Mutating a nanobody against a plasmid stabilization system protein

The site on this cyanobacterial plasmid stabilization system protein posed a problem of mixed chemistry. Its helices and strands placed aliphatic and aromatic side chains next to acidic and basic ones, so a binder had to cover nonpolar surface without burying charges that lacked partners. All structures and binding changes described here came from computational modelling of the interface, and none was measured.

Target sequence: MTYKVLITPEAELDLEDAYNWYEQQIMGLGSEFIRVVDASFSAIQRNLFACPNIHQQVRKKLIRKFPYGLLYIIDDVRRYRVFGL

Starting nanobody sequence: QVQLVESGGGLVQAGDSLRLSCAASGRTFSIYAAGWFRQAPGKERERVASISHDGSSTDYADSVKGRFTISRDNAKRTLYLQMNTLKPEDTAVYYCAAWFPAVEPYWGQGTQVTVSS

The two are predicted to dock like this:
Amino acid sequence: MTYKVLITPEAELDLEDAYNWYEQQIMGLGSEFIRVVDASFSAIQRNLFACPNIHQQVRKKLIRKFPYGLLYIIDDVRRYRVFGL
Amino acid sequence: QVQLVESGGGLVQAGDSLRLSCAASGRTFSIYAAGWFRQAPGKERERVASISHDGSSTDYADSVKGRFTISRDNAKRTLYLQMNTLKPEDTAVYYCAAWFPAVEPYWGQGTQVTVSS
């Protein structure tokens, strides 16, 4: 079953900030960061409960290659919400 | 959040060209994939063209290949659709969209394109 992803305004800002920072370091690195983040969204969708709770209902999916984690909660049977990095 | 505003629609004759623009505001456009969709009266909304966040990959519906070109200017936060050799079948409301893959898109309000015979 495919779960719907909701991303909060705060998480979008975190993604923008990280993207811009990596692009300022090396051209193309921000684009690679976005690709890895997208792969992480897809991985969460495939197995919503795989990542352990780190605090109450908050779960963390580590982003491969980069020092970030996606913070999310499971809202209901068909969706989860990404609220920070 | 991303706010999207389309412009450039209008009434034209078959064979004419139009260029649609979509201005993005409020957020960095460069992190989103983007695309153009259209909806004719009584039909479902269909994808016309899409472009990756950095512009490196494009895709087109078969009905518009060779006639339409999608492009983006991330510095200006703008998405474009160059529509050449327009046909009456291209008549529709055209919508700009921006999204992360796996995330629900942001949508513009649409711009009408009418192609008369």

Residues were numbered sequentially along each chain, without an antibody numbering scheme. In the starting model, CDR1 lay against the target helix carrying E12, E16 and Y19, CDR2 met target S31 and I34, and CDR3 reached target K4, V5, D38 and F41. All mutations were in the binder, and each candidate was compared with the incumbent, the best design up to that point.

The first candidate, V103S, replaced a CDR3 valine that packed against target V5 and F41. Predicted binding was unchanged, and the starting design remained the incumbent. The serine only grazed target V5 and I7, which suggested that the valine's nonpolar contacts had contributed little.

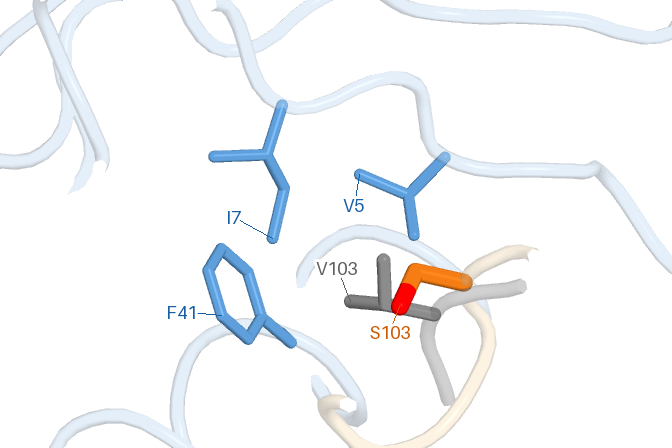
V103S near target V5, I7 and F41, with the old side chain in gray, the new one in orange and target residues in blue. Dashes in these pictures mark polar contacts in a single prediction; the discussion ignores those that don't recur across predictions.

H53Q changed a CDR2 histidine that hydrogen-bonded to target S31 and rested on S31 and I34. Predicted affinity stayed about level, so the mutation was not kept. The glutamine lay against target Y19 instead. Binder A102 gained a backbone hydrogen bond to target D38 while binder R27 lost its salt bridge to target E12, and such changes may have offset one another.

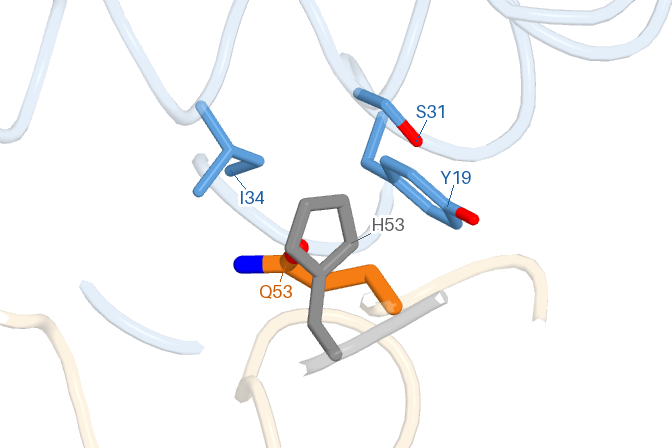
H53Q with target Y19, S31 and I34.

H53N put a shorter amide in place of the same histidine, which had engaged target S31 and I34. Predicted binding was again essentially unchanged, and the incumbent stood. The asparagine only brushed target Y19, S31 and I34. The R27 salt bridge was lost here too, but new hydrogen bonds from the binder's A102 backbone to target D38 and Q45 perhaps compensated.

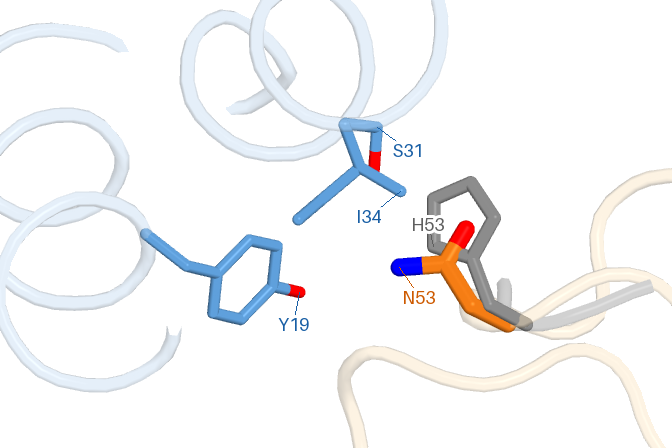
H53N with target Y19, S31 and I34.

I31L/P101E/V103S altered CDR1 and CDR3 together. Binder I31 had packed against target E16, Y19 and I34, P101 against target D38, and V103 against target V5 and F41. Predicted affinity increased, and this candidate became the incumbent. L31 extended the isoleucine's contacts to target L15, the E101 backbone hydrogen-bonded to target D38, and S103 made only glancing contact. Binder A102 also formed a backbone-to-backbone hydrogen bond with target V5, on a strand. Closer nonpolar packing and this main-chain pairing were plausible causes, although the comparison could not divide credit among the mutations.

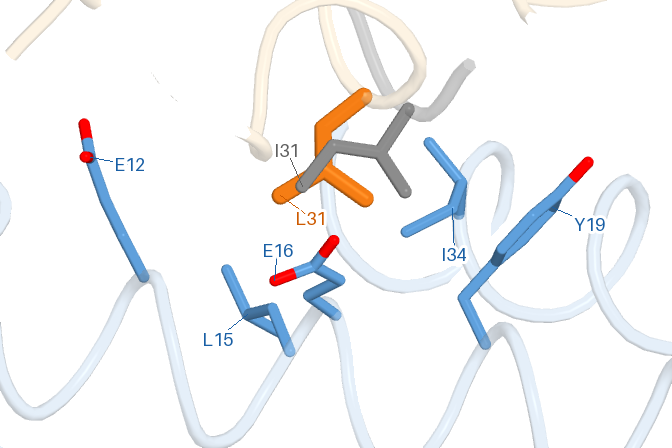
I31L with target E12, L15, E16, Y19 and I34.

L31I restored isoleucine in place of the leucine lying against target L15, E16, Y19 and I34. The reversal was predicted to weaken binding, so leucine stayed. Isoleucine no longer packed on target Y19, and binder H53 lost its hydrogen bond to the backbone of target S31. This isolated a benefit of leucine, probably because branching farther from the backbone fitted the patch better.

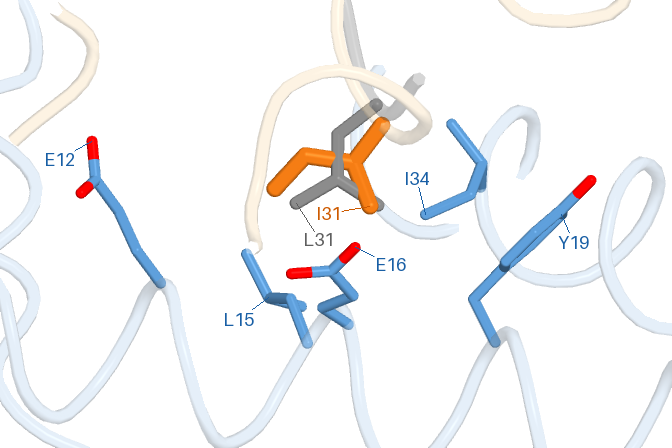
L31I with target E12, L15, E16, Y19 and I34.

S56R lengthened a CDR2 residue that had no persistent contact with the target. Predicted binding was unaffected, and serine was retained. The arginine scarcely reached target G28, consistent with a position at the edge of the interface.

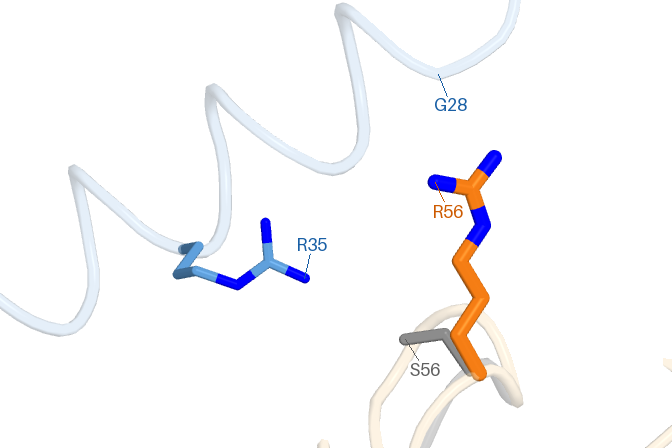
S56R with target G28 and R35.

T28H/L31Y/E101I replaced the threonine that hydrogen-bonded to target E12 and packed on E12 and E16, the leucine beside target Y19 and I34, and the glutamate whose backbone bonded to target D38. Predicted affinity decreased sharply, and the candidate was discarded. The model could not place it reliably on the target. The larger rings may have crowded CDR1, but no individual mutation could be blamed.

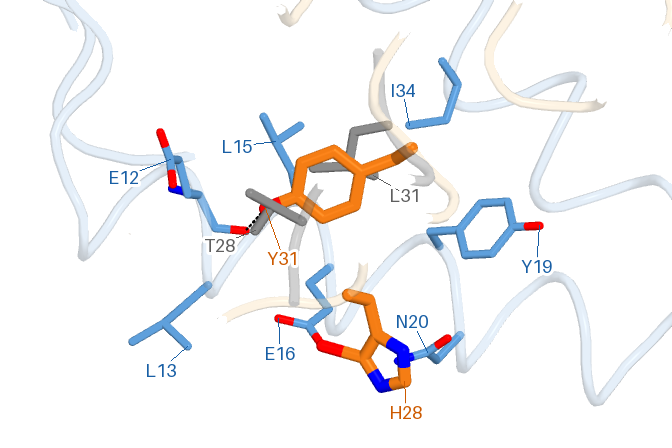
L31Y and T28H with target residues including E12, L15, E16, Y19 and I34.

L31E exchanged the leucine contacting target L15, E16, Y19 and I34 for an acid. Predicted binding was greatly reduced, and the incumbent was kept. No dependable binding geometry emerged. A carboxylate here would probably have been stripped of water by nonpolar neighbors and repelled by target E16.

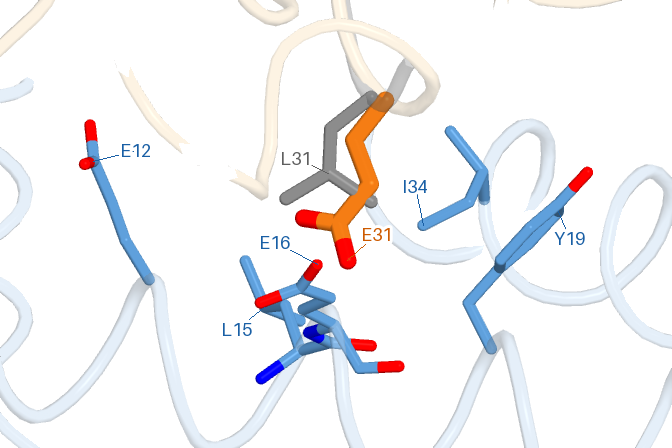
L31E laid onto the earlier design's pose, with target E12, L15, E16, Y19 and I34.

F100K substituted the CDR3 phenylalanine that packed against target I7, D38 and F41. It was predicted to impair binding severely and was dropped. The arrangement of the complex became uncertain. Although lysine could in principle have paired with target D38, the position appeared to depend on a broad nonpolar side chain against target I7 and F41.

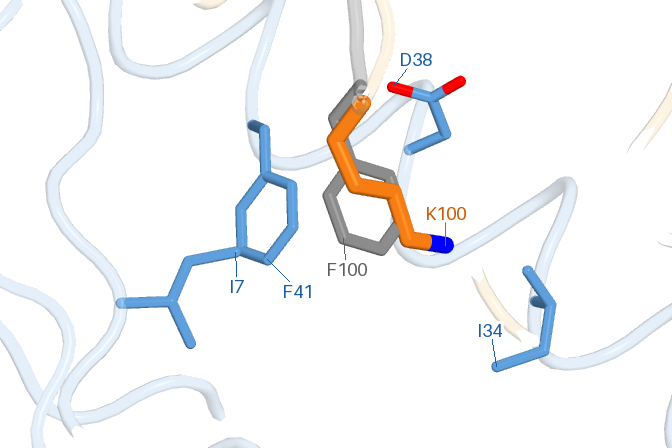
F100K laid onto the earlier design's pose, with target I7, I34, D38 and F41.

T28R/L31I/H53Y changed the threonine bonded to target E12, the leucine on the patch around target Y19, and the histidine that packed on target S31 and I34 and bonded to the S31 backbone. A large decrease in predicted affinity left the incumbent in place. There was no trustworthy pose to inspect. L31I had been unfavorable alone, but the contributions of arginine and tyrosine could not be separated.

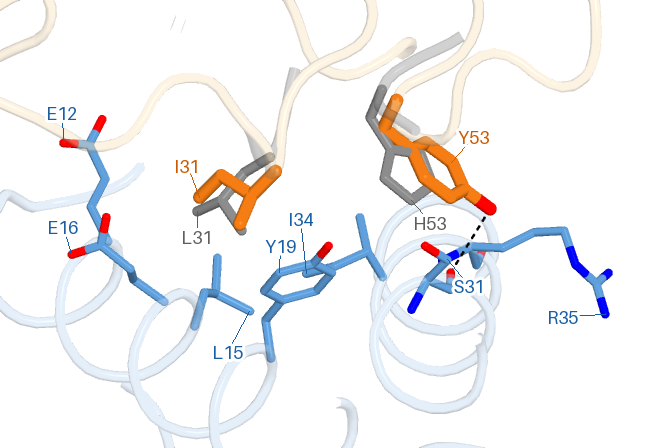
L31I and H53Y with target residues including L15, Y19, S31, I34 and R35.

E101H replaced the CDR3 glutamate whose backbone hydrogen-bonded to target D38. Predicted binding was reduced, and glutamate remained. The histidine hydrogen-bonded to target D38 and Q45 and packed against D38, F41 and S42. However, the contacts of binder F100 shifted, and the main-chain bond between binder A102 and target V5 disappeared. The added contacts may therefore have come at the cost of a better loop position.

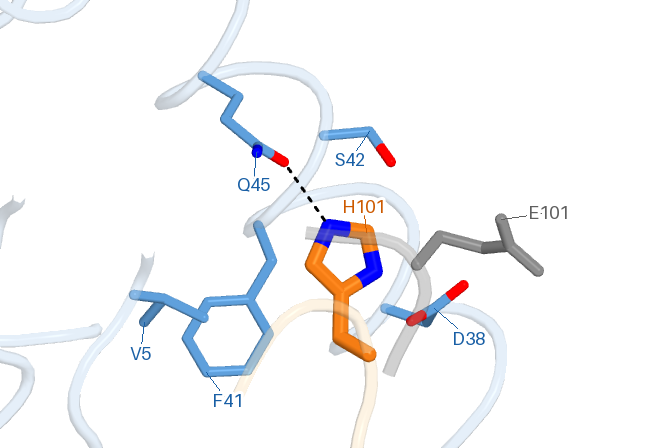
E101H with target V5, D38, F41, S42 and Q45.

H53S shortened the histidine that lay on target I34 and bonded to the backbone of target S31. Predicted affinity decreased, so the mutation was set aside. Serine made no lasting contact with the target. Glutamine and asparagine had both reached the surface, albeit in the starting background, suggesting that serine was too short.

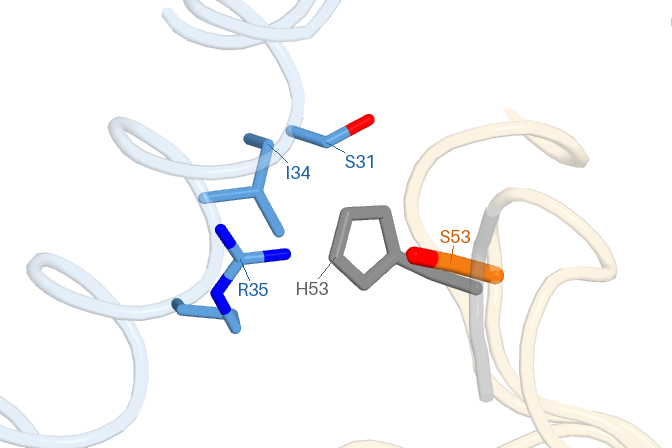
H53S with target S31, I34 and R35.

F100K/E101K/A102L rewrote a stretch of CDR3. F100 had packed on target I7, D38 and F41, the E101 backbone had bonded to target D38, and A102 had paired with the backbone of target V5 while packing on V5 and F41. The combination was predicted to weaken binding greatly and was not adopted. Its placement on the target was unresolved. F100K alone had produced a similar result, so little could be concluded about the other mutations.

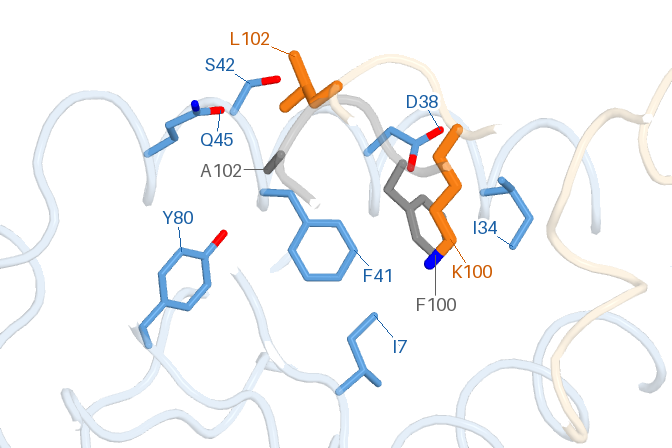
A102L and F100K with target residues including I7, D38, F41, Q45 and Y80.

T28K introduced a positive charge at the CDR1 threonine that hydrogen-bonded to target E12 and packed on E12 and E16. Predicted affinity fell steeply, and threonine was kept. The lysine lay along target E12, L13 and E16 without forming a salt bridge or preserving the hydrogen bond. Binder H53 also lost its bond to the target S31 backbone. A short hydrogen-bonding side chain seemed to suit this acidic surface better than a long cation, in keeping with the candidates containing T28H and T28R.

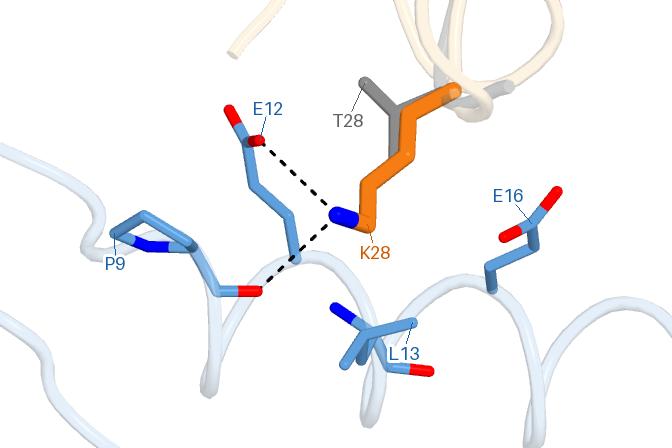
T28K with target P9, E12, L13 and E16.

E104M removed the charge from a CDR3 glutamate that packed against target K4. The change was predicted to impair binding and was not carried forward. Methionine packed against the same lysine, so the contacts did not explain the difference. Lost electrostatic attraction was a possibility, since this pair had formed a salt bridge in the starting design.

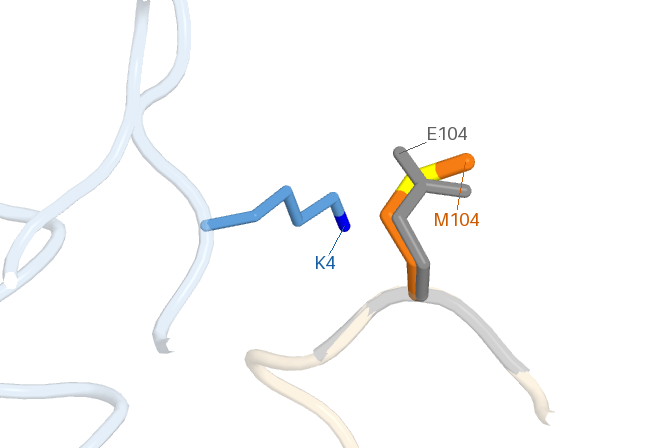
E104M with target K4.

D54F replaced a CDR2 aspartate that hydrogen-bonded to and packed on target S31 and formed a salt bridge with target R35. Predicted binding was strongly reduced, and the incumbent held. Modelling gave no credible docked arrangement. Phenylalanine could supply neither polar interaction, and its bulk may have added to the penalty.

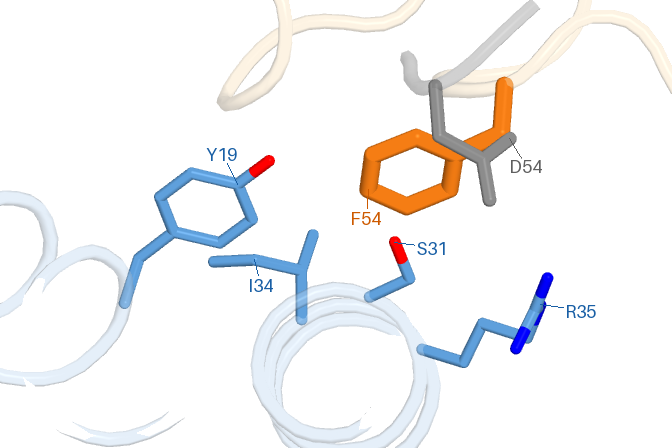
D54F with target Y19, S31, I34 and R35.

S103D placed an acid at the serine that lightly touched target K4 and V5. Predicted affinity decreased markedly, so serine stayed. The binding mode could not be established, leaving no contacts to account for the loss. Because valine and serine had both been tolerated, the carboxylate may have been costly to bury near target V5 or repelled by binder E101 and E104, despite the nearby target lysine.

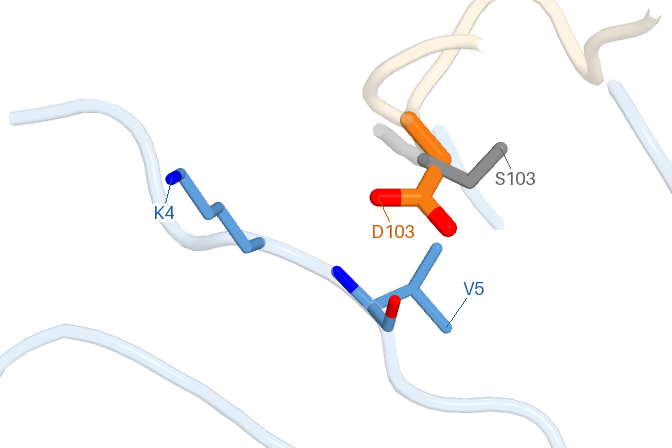
S103D with target K4 and V5.

S30Y enlarged a CDR1 serine that made only marginal contact with target Y19. Predicted binding was improved, and the candidate became the new incumbent. The tyrosine packed against target Y19 and hydrogen-bonded to target E16. Its ring and hydroxyl probably matched this aromatic and acidic surface well enough to outweigh the costs: binder L31 lost packing on target L15 and E16, and binder E101 came close to the like-charged target D38.

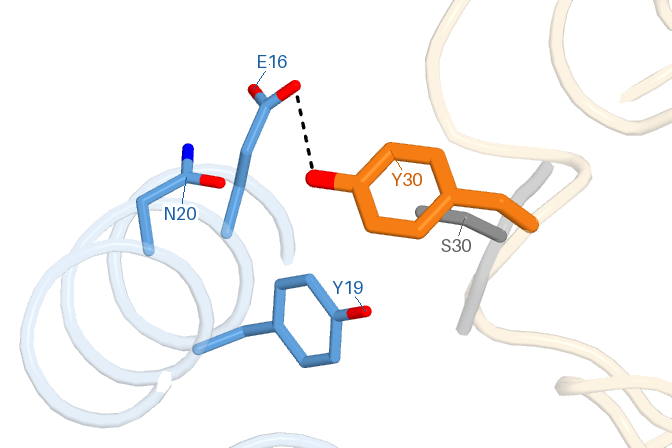
S30Y with target E16, Y19 and N20.

W99F reduced the size of a CDR3 aromatic residue that had no sustained contact with the target. It was predicted to strengthen binding and was carried forward. Phenylalanine also stayed clear of the target, but binder L31 regained packing on target E16, and the close approach of binder E101 to target D38 was relieved. The effect was presumably indirect, through the positioning of the loops.

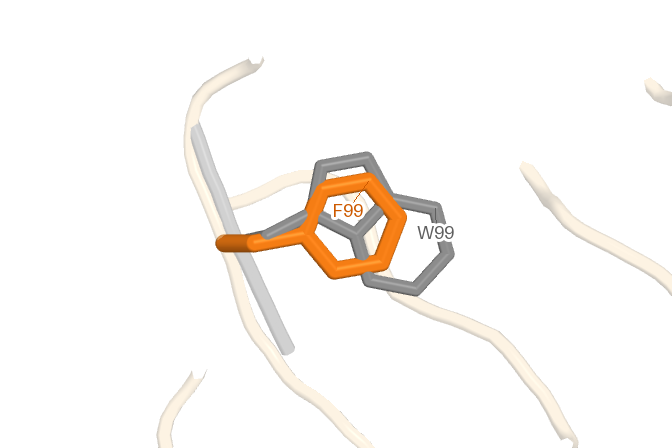
W99F, with no target residue close enough to be drawn.

The best design overall was therefore S30Y/I31L/W99F/P101E/V103S. Its predicted binding was greatly improved over the start, and its interface was modelled with confidence. In that model, binder Y30 still packed on target Y19, although its hydrogen bond to target E16 was no longer evident, and binder R27 formed a salt bridge with E16.

Final nanobody sequence: QVQLVESGGGLVQAGDSLRLSCAASGRTFYLYAAGWFRQAPGKERERVASISHDGSSTDYADSVKGRFTISRDNAKRTLYLQMNTLKPEDTAVYYCAAFFEASEPYWGQGTQVTVSS

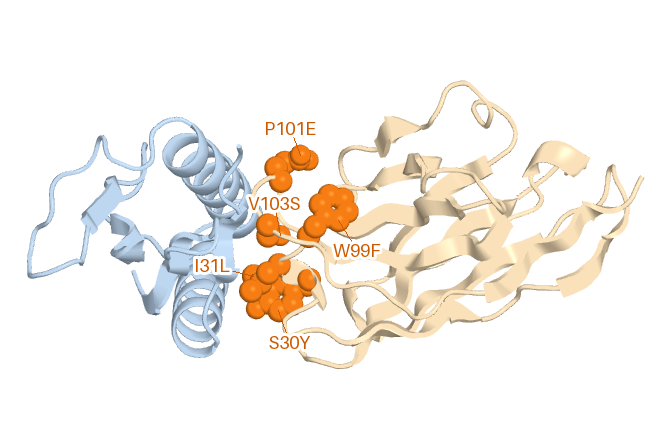
The whole final complex, with the target in pale blue, the binder in pale orange and side chains that differ from the start as orange spheres.

Taken together, the predictions favored nonpolar packing bordered by well-placed polar groups. In CDR1, they favored a short hydrogen-bonding threonine at binder position 28 for target E12, tyrosine at 30 against target Y19, and leucine at 31 against target Y19 and I34. In CDR2, they favored a side chain at 53 long enough to reach the target, such as histidine, and aspartate at 54 for target S31 and R35. In CDR3, they favored phenylalanine at 100 against target I7 and F41, a loop that let binder A102 pair with the backbone of target V5, an uncharged residue at 103, and glutamate at 104 near target K4. Behind the interface, phenylalanine was preferred to tryptophan at 99.

The changes to avoid, according to the predictions, were an acid at binder position 31 or 103, lysine at 28 or 100, removal of the acid at 54 or 104, and histidine at 101. Neither an opposite charge nearby nor additional contacts ensured higher predicted affinity when an existing fit was disturbed.